Student: The target is an HhH-GPD domain-containing protein from Candidatus Bathyarchaeota. What is its site like?

Tutor: It combines helices and loops from two distant stretches of the chain, mixing hydrophobic and polar side chains. All structures and outcomes here are computed rather than measured, so real binding may differ.

Student: The target sequence is: MKARKKPNEALDRILSIYPRRWTPNREDPFKALIRTILSQNTNWRNEDKAYRRLEEAISVTPNTISAASFTDIADAIHPAGMYNQRSTIIKEVTKKVLALYDGDLTQVLSKPYPEAREELMKLPGVGKKTADVVLLFNAGKLVLPVDRHIARISKRLGLVPSNADYDTIRLTIEGGTAPENYMDAHIKLIQFGRDVCRAIKPRCGICPISDLCSFPTEAVRNKKSPNETESSLKRRKRAE

The starting binder, a nanobody, is: EVQLVESGGGLVQAGGSLRLSCVASGITVEKAFMAWYRQPPGNERDWVATIFKSFINYADSVKGRFTVSRDNAKNTLYLQMNSLEPEDTATYYCWDFANDIWGQGTLVTVSS

Computed backbone of the complex, before any changes:
Amino acid sequence: MKARKKPNEALDRILSIYPRRWTPNREDPFKALIRTILSQNTNWRNEDKAYRRLEEAISVTPNTISAASFTDIADAIHPAGMYNQRSTIIKEVTKKVLALYDGDLTQVLSKPYPEAREELMKLPGVGKKTADVVLLFNAGKLVLPVDRHIARISKRLGLVPSNADYDTIRLTIEGGTAPENYMDAHIKLIQFGRDVCRAIKPRCGICPISDLCSFPTEAVRNKKSPNETESSLKRRKRAE
Amino acid sequence: EVQLVESGGGLVQAGGSLRLSCVASGITVEKAFMAWYRQPPGNERDWVATIFKSFINYADSVKGRFTVSRDNAKNTLYLQMNSLEPEDTATYYCWDFANDIWGQGTLVTVSS
Repeated sequence: MKARKKPNEALDRILSIYPRRWTPNREDPFKALIRTILSQNTNWRNEDKAYRRLEEAISVTPNTISAASFTDIADAIHPAGMYNQRSTIIKEVTKKVLALYDGDLTQVLSKPYPEAREELMKLPGVGKKTADVVLLFNAGKLVLPVDRHIARISKRLGLVPSNADYDTIRLTIEGGTAPENYMDAHIKLIQFGRDVCRAIKPRCGICPISDLCSFPTEAVRNKKSPNETESSLKRRKRAE
Repeated sequence: EVQLVESGGGLVQAGGSLRLSCVASGITVEKAFMAWYRQPPGNERDWVATIFKSFINYADSVKGRFTVSRDNAKNTLYLQMNSLEPEDTATYYCWDFANDIWGQGTLVTVSS
């Protein structure tokens, strides 16, 4: 039992402002892996467009991706950006999936969580977040992946120190969230980070958890006038 | 389909009071994350107040003078505005967060 594993009122409130829209679907694990790679550093709309184009042009299976030319893959995923780098990663991941698992991720995904994540992270371009997304959404593992938005929200709320690493944040958010809500929490926290707790110009005024958050006091004062906001930014830039 | 209809605006003397109404259809006001905004003439919309279940928060400029409330039976959100000042002159909008829907607004003019 982790010391920070109390039900968290702020997280529960965030989940409550969004209609439940996600239901678990079994998606082919390889397709999910490719889609998750395309989501790295890309907005949702461009990610979805790139994946649809790839599926339509080539079909997303280990064999079809392996057989496709680099140029065809790069052209299909162009909307996601960094398409040459990502095409290389997609080809290399596919090669490894064929070589190590005969194109079938099912055995990897059936392993206990620590081992399953370790195995997926052996694949090129697959870090902790990418592995955890696949494990939660496609293997039903009780893990709550931490993306950039979730990390920012967690740090601003004071749930973790500002320098907390991925697994510290993950375990903290998991402890504050009922396991049956991990999928919804992942989606809704990301949406909250896009809509309200934005990286730039957070909407702390309308924020429905501002009474539970230490960040709004500093951010609101720093944003009230250009001078207050400027001095805060200058200190941050110098400390880099 | 979600619709929000504001009413209750008008001309009022400084120091006076008005109560604005926002009648909702297609959502349940009791459970909704909603807000009041206002747009002074020639300016952008400013946040006024937020309500979600028991959580209520106000902009500093209206704290102590404005009160948000609901009538769940009428599915209506209210903004009670007291001690009105000329700078409160604006078109007032209610907003539903989940659907990103605005009403058409109701004009409040505060004269000295």

How do they meet?

Tutor: Numbering sequentially along each chain, not by an antibody scheme, binder Phe33, Phe52, Phe97 and Ala98 cover the target stretch from Arg13 to Pro19. Binder Trp47, Phe55 and Trp95 face target Gly205 to Asp211.

Student: Tell me whether the p.Ala98Ile candidate gains or loses affinity for the target.

Tutor: It gains a great deal of predicted affinity and becomes the reference, the design that new substitutions are made on and compared with. In CDR3, Ala98 touches target Pro19, whereas Ile98 lies against target Ile17 and Tyr18. The larger branched chain probably buries more hydrophobic surface. The binder also shifts, bringing its Phe52 to target Pro208 and letting its Lys53 hydrogen-bond to target Ser16.

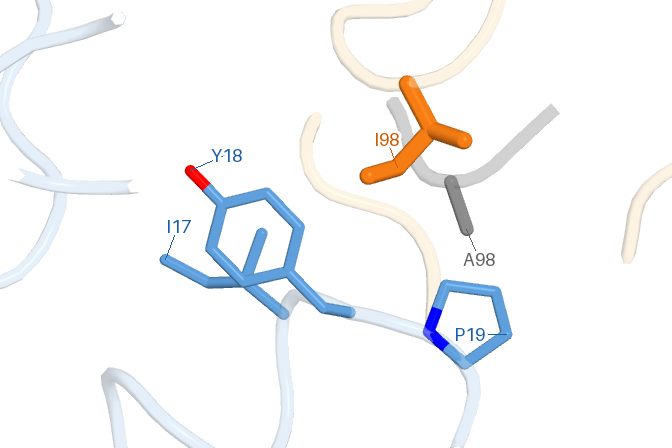
Binder p.Ala98Ile, old side chain gray and new orange, with target Ile17, Tyr18 and Pro19 in blue. Only one of the repeated predictions is pictured each time, with dashes for its possible hydrogen bonds; some don't hold up in repeat predictions, and the text doesn't count them.

Student: How is the thermodynamic favourability of binding affected by p.Phe52Trp with p.Phe97Leu?

Tutor: It is predicted to fall sharply. In the reference, CDR2's Phe52 contacts target Arg13, Ser16, Ile17 and Pro208, while CDR3's Phe97 spans target Ile17, Tyr18, Asp195 and Val196. Enlarging one ring could crowd the interface and removing the other could leave a gap, but the candidate has no reliable bound structure to inspect.

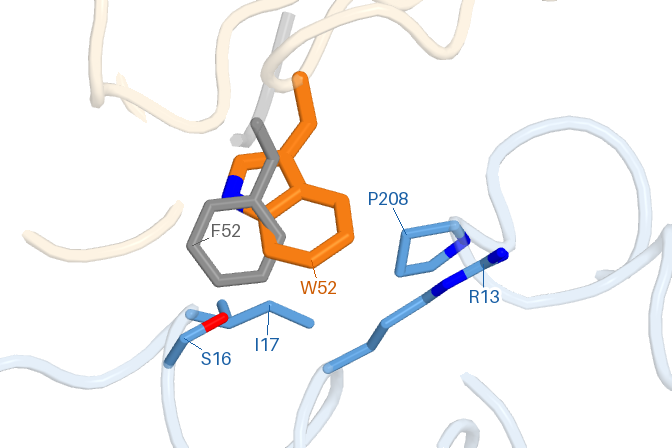
Binder p.Phe52Trp with target Arg13, Ser16, Ile17 and Pro208.

Student: Which direction does affinity move with p.Phe33Met and p.Trp95Phe?

Tutor: Steeply downward, in the prediction. Phe33 in CDR1 bridges target Ile17, Ile206 and Pro208, and Trp95 in CDR3 rests on target Ile206. Flexible methionine and a smaller ring may cover this hydrophobic patch less well, though the candidate's placement is uncertain and neither change is isolated.

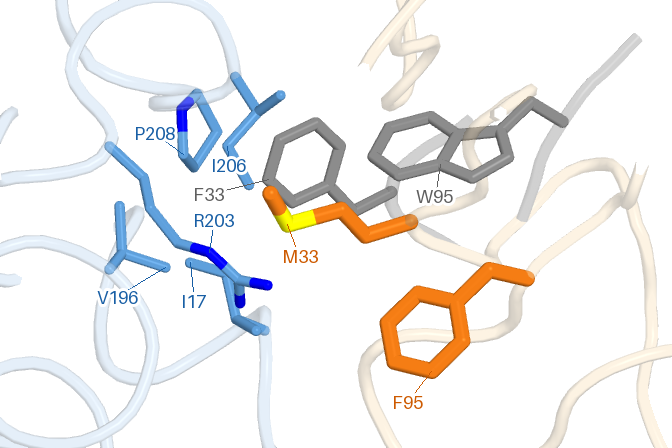
Binder p.Phe33Met and p.Trp95Phe near target Ile17, Ile206 and Pro208.

Student: Does pairing p.Phe52Leu with p.Phe55Ser gain or lose affinity?

Tutor: It loses heavily in predicted affinity, and no clear binding mode emerges. Two CDR2 rings go: Phe52, beside target Ile17, and Phe55, which covers target Cys207, Pro208 and Asp211. Leucine lacks a flat face and serine is small and polar, so lost packing is a plausible cause.

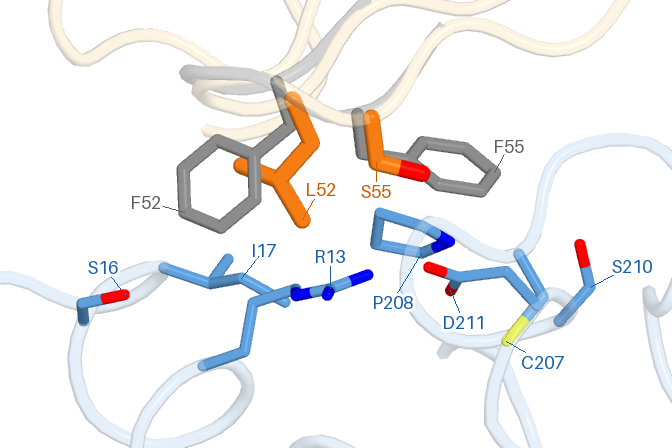
Binder p.Phe52Leu and p.Phe55Ser, overlaid on the reference pose, near target Ile17, Pro208 and Asp211.

Student: How does binding favourability respond to p.Lys31Asp with p.Asp100Asn?

Tutor: It is predicted to go up, and both substitutions join the reference. Neither position 31 in CDR1 nor 100 in CDR3 consistently touches the target, before or after. The binder shifts and its Lys53 loses the hydrogen bond to target Ser16, so the contacts do not explain the gain.

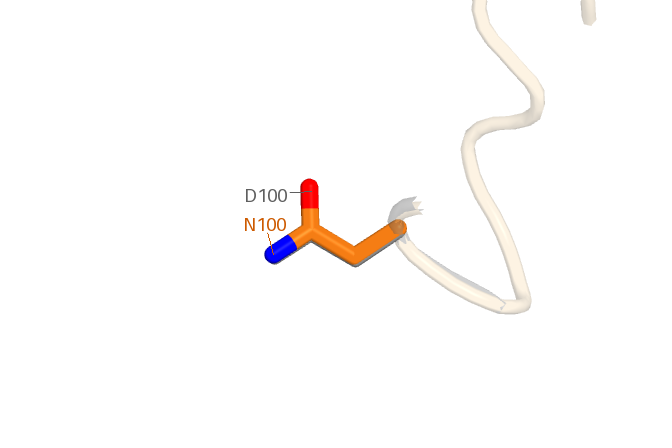
Binder p.Asp100Asn, with the old binder overlaid on the new pose and no target residue close enough to draw.

Student: Which way does affinity move with p.Phe33Gly and p.Asn57Tyr?

Tutor: Far downward, as modelled, with no dependable placement. Glycine removes the ring bridging target Ile17, Ile206 and Pro208. Asn57 in CDR2 only grazes target Gly205 and Ser210, where bulky tyrosine might not fit. Either could be responsible.

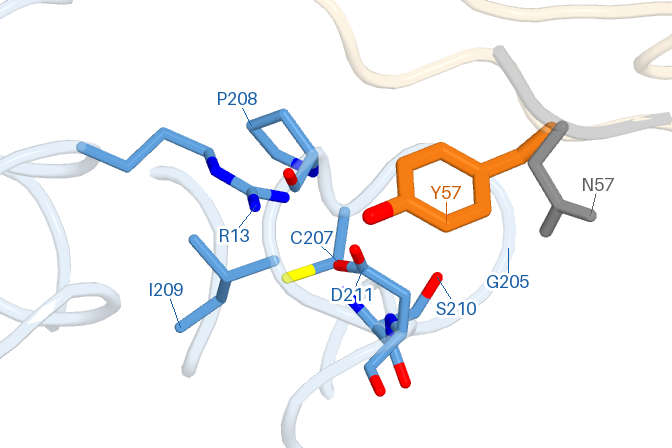
Binder p.Asn57Tyr, overlaid on the reference pose, near target Gly205, Pro208 and Ser210.

Student: Tell me whether p.Thr50Met with p.Ile98Phe gains or loses affinity.

Tutor: It is expected to lose a lot. Thr50 in CDR2 sits against target Ile206 and hydrogen-bonds to its backbone; methionine is longer and has no hydroxyl. Phenylalanine also brings a rigid ring to where binder Ile98 meets target Ile17 and Tyr18. Both may disturb the fit, but the new contacts are unresolved.

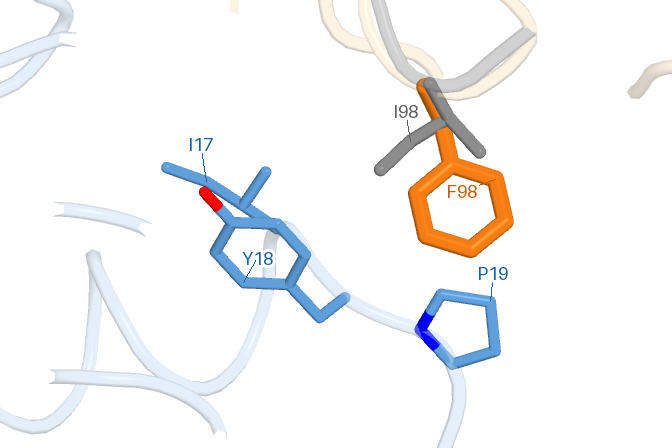
Binder p.Ile98Phe, overlaid on the reference pose, with target Ile17, Tyr18 and Pro19.

Student: How is the favourability of binding affected by p.Phe55Ala?

Tutor: It drops greatly in the prediction, leaving no well-defined complex. A methyl group cannot cover target Cys207, Pro208 and Asp211 as the ring does. Since this is the only change, Phe55 looks like an anchor.

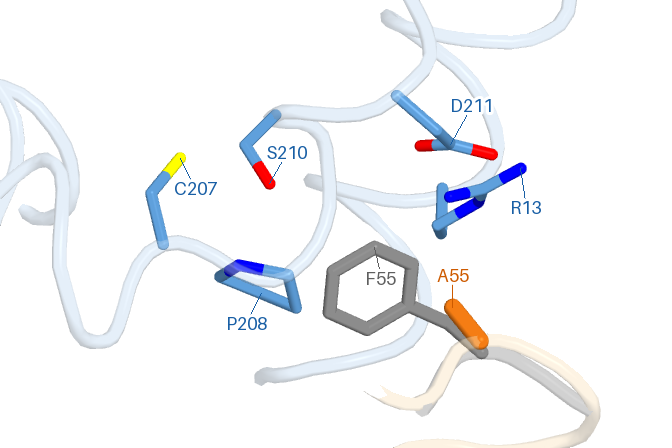
Binder p.Phe55Ala, overlaid on the reference pose, near target Cys207, Pro208 and Asp211.

Student: Where does affinity go with p.Phe52Trp and p.Lys53Gly?

Tutor: Sharply downward, by computation, and the binder's position becomes uncertain. Tryptophan adds bulk where Phe52 meets target Arg13, Ser16, Ile17 and Pro208. Lys53 in CDR2 merely brushes target Ser16, but glycine could loosen the loop carrying that ring.

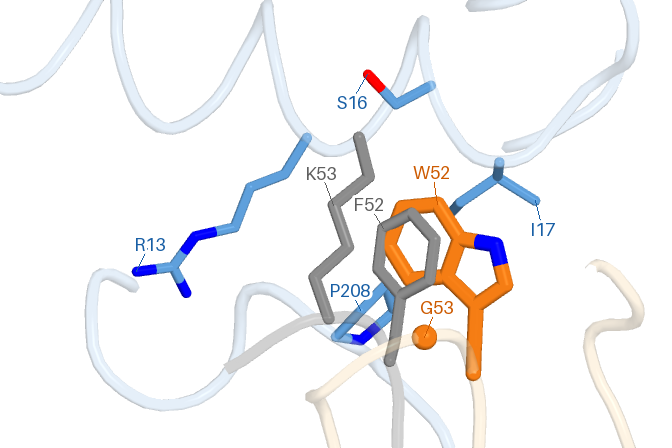
Binder p.Phe52Trp and p.Lys53Gly with target Arg13, Ser16, Ile17 and Pro208.

Student: Does p.Phe52Trp alone gain or lose affinity?

Tutor: It loses predicted affinity. Trp52 touches the same target residues as Phe52, but the binder moves. Its Tyr37 gains a hydrogen bond to target Arg203, and its Asn57 one to the backbone of target Gly205. Meanwhile its Thr50 loses the bond to target Ile206, and its Phe55 leaves target Asp211. In these surroundings, accommodating the larger ring seems to cost more than the new bonds repay.

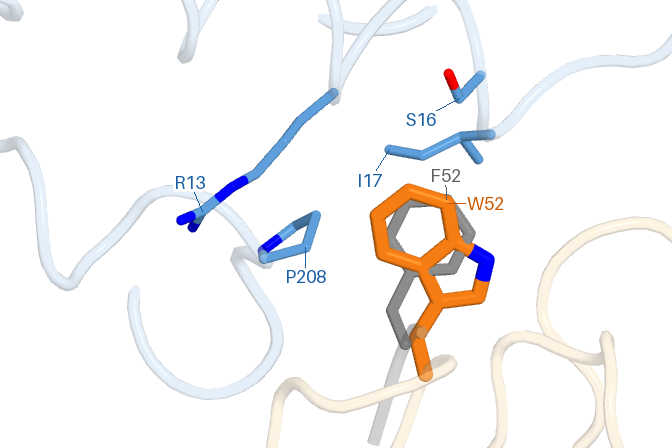
Binder p.Phe52Trp beside target Arg13, Ser16, Ile17 and Pro208.

Student: What happens to binding favourability with p.Phe33Val and p.Lys53Leu?

Tutor: It is predicted to go far down, with no trustworthy arrangement. Valine may be too short to bridge target Ile17, Ile206 and Pro208 as Phe33 does, and leucine replaces a charged chain with a nonpolar one near target Ser16. Their effects cannot be separated.

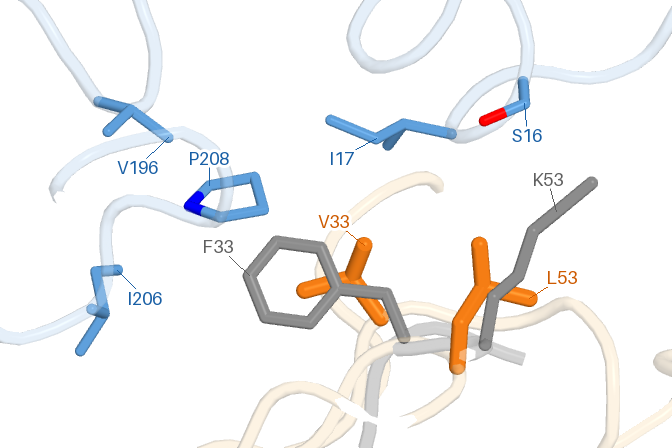
Binder p.Phe33Val and p.Lys53Leu near target Ser16, Ile17, Ile206 and Pro208.

Student: Which direction does affinity move with p.Ile98Phe alone?

Tutor: Strongly downward in the model, which cannot place the binder reliably. Ile98 fits against target Ile17 and Tyr18, and it outperforms both alanine and phenylalanine. Size and shape therefore seem to matter here, beyond hydrophobicity.

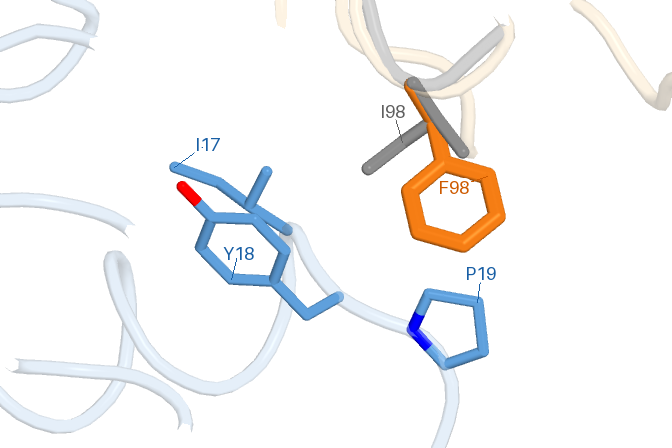
Binder p.Ile98Phe, laid onto the reference pose, beside target Ile17, Tyr18 and Pro19.

Student: Tell me whether p.Phe33Tyr with p.Phe97Tyr gains or loses affinity.

Tutor: It suffers a large predicted loss. Both phenylalanines touch target Ile17, with Phe33 also on target Ile206 and Phe97 on target Val196. Burying an added hydroxyl without a partner is costly, which may apply at either position, though the candidate's geometry is unclear.

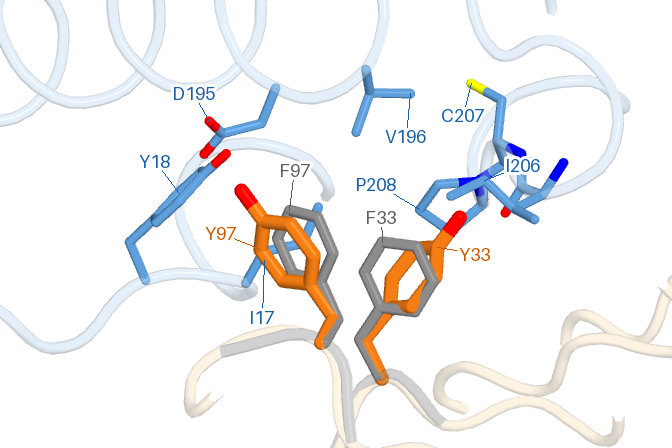
Binder p.Phe33Tyr and p.Phe97Tyr, overlaid on the reference pose, near target Ile17, Val196 and Ile206.

Student: How is thermodynamic favourability affected by p.Phe33Leu with p.Phe52Trp?

Tutor: It goes up in the prediction, and this candidate becomes the reference. Leu33 keeps target Ile17 and Pro208 but releases Ile206, while Trp52 retains the partners of Phe52. The binder resettles: its Thr50 switches its hydrogen bond from the backbone of target Ile206 to that of Gly205, its Asn57 bonds there too, and its Phe97 reaches target Ile206. Binder Trp47 leaves target Ile206, and binder Ile98 leaves target Ile17.

Trp52 alone is unfavourable, so Leu33 makes the difference in its presence. Both touch target Ile17 and Pro208, suggesting that the smaller residue makes room for the larger. Leu33 without Trp52 is untested.

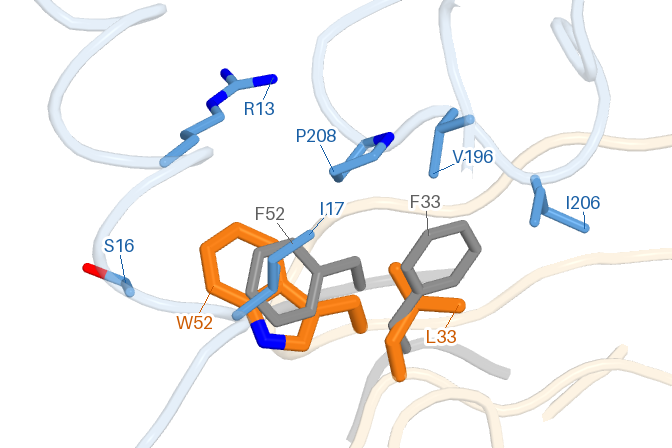
Binder p.Phe33Leu and p.Phe52Trp near target Arg13, Ile17, Ile206 and Pro208.

Student: Which way does affinity move with p.Val29Leu and p.Leu33Phe?

Tutor: Far downward, as predicted, without a settled binding mode. Restoring phenylalanine where Leu33 meets target Ile17 and Pro208 may crowd binder Trp52 again. That pairing fares less badly with Val29, so Leu29 probably adds harm, although this CDR1 position has no stable target contact in the reference.

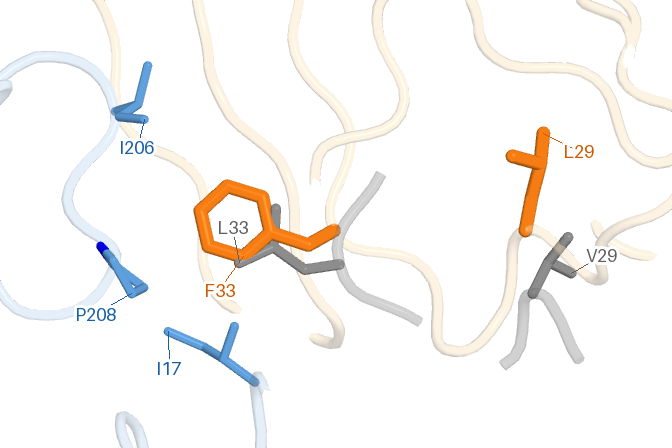
Binder p.Val29Leu and p.Leu33Phe with target Ile17, Ile206 and Pro208.

Student: Does combining p.Phe55Met and p.Ile98Trp gain or lose affinity?

Tutor: It loses much of its computed affinity, and its contacts cannot be assigned. Methionine lacks the flat face that Phe55 offers target Cys207, Pro208 and Asp211. Tryptophan may be too bulky to replace Ile98, now against target Tyr18 and Pro19.

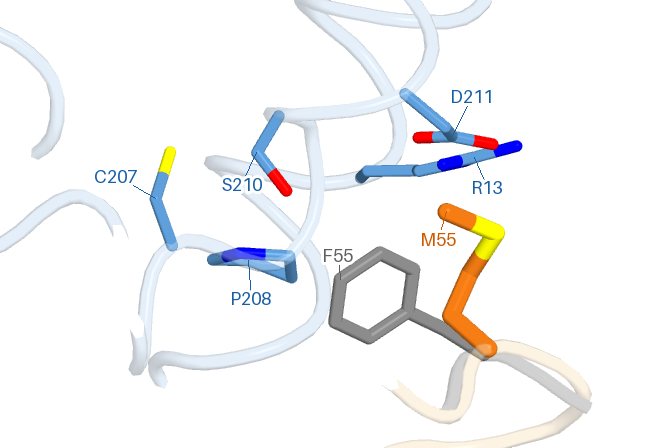
Binder p.Phe55Met, overlaid on the reference pose, near target Cys207, Pro208 and Asp211.

Student: How does binding favourability change with p.Phe55Ile and p.Trp95Phe?

Tutor: It is expected to fall steeply, with no convincing bound structure. Isoleucine removes the ring over target Pro208, and phenylalanine shrinks the one against target Arg203 and Ile206. Both remain hydrophobic, so lost reach or shape at either position is a likely cause.

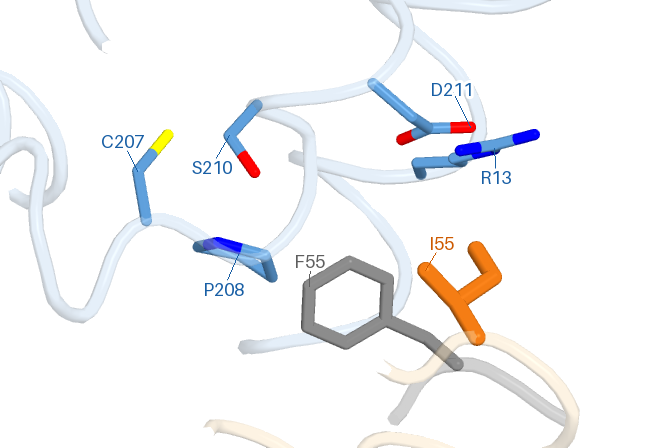
Binder p.Phe55Ile near target Cys207, Pro208 and Asp211.

Student: Which design is best overall?

Tutor: The one carrying p.Lys31Asp, p.Phe33Leu, p.Phe52Trp, p.Ala98Ile and p.Asp100Asn. Its predicted binding is far better than the starting design's, and its interface is confidently modelled. Its sequence is: EVQLVESGGGLVQAGGSLRLSCVASGITVEDALMAWYRQPPGNERDWVATIWKSFINYADSVKGRFTVSRDNAKNTLYLQMNSLEPEDTATYYCWDFINNIWGQGTLVTVSS

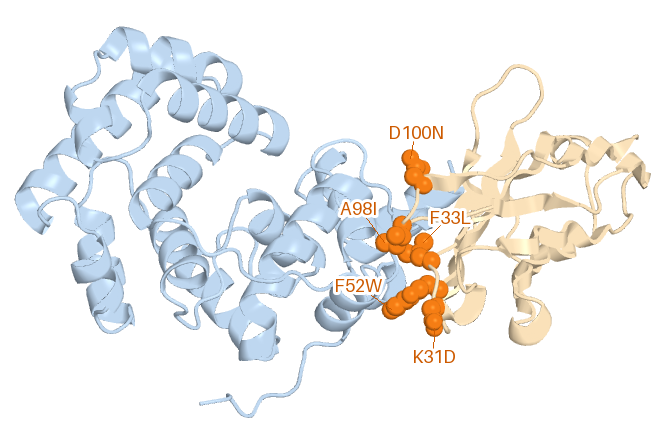
The whole final complex, target pale blue and binder pale orange, with side chains that differ from the start as orange spheres.

Student: What does this target want from a binder?

Tutor: The predictions favour closely fitted hydrophobic cover over target Ile17, Ile206 and Pro208. On the binder, that means medium-sized Leu33 paired with large Trp52, an aromatic ring at 55, and branched isoleucine at 98 beside target Tyr18 and Pro19. They also favour keeping aromatic Trp95 and Phe97, plus small polar Thr50 and Asn57 for bonding to the backbone of target Gly205, although these are only ever changed alongside other positions. Binder Asp31 and Asn100 help as a pair, for unclear reasons.

The predictions argue against alanine at binder position 55, aromatic bulk at 98, and Phe33 together with Trp52. Less directly, they discourage very short side chains at 33 and added hydroxyls at 33 and 97. Positions that share a target surface are best judged together, because a substitution that hurts alone can help when its neighbour changes.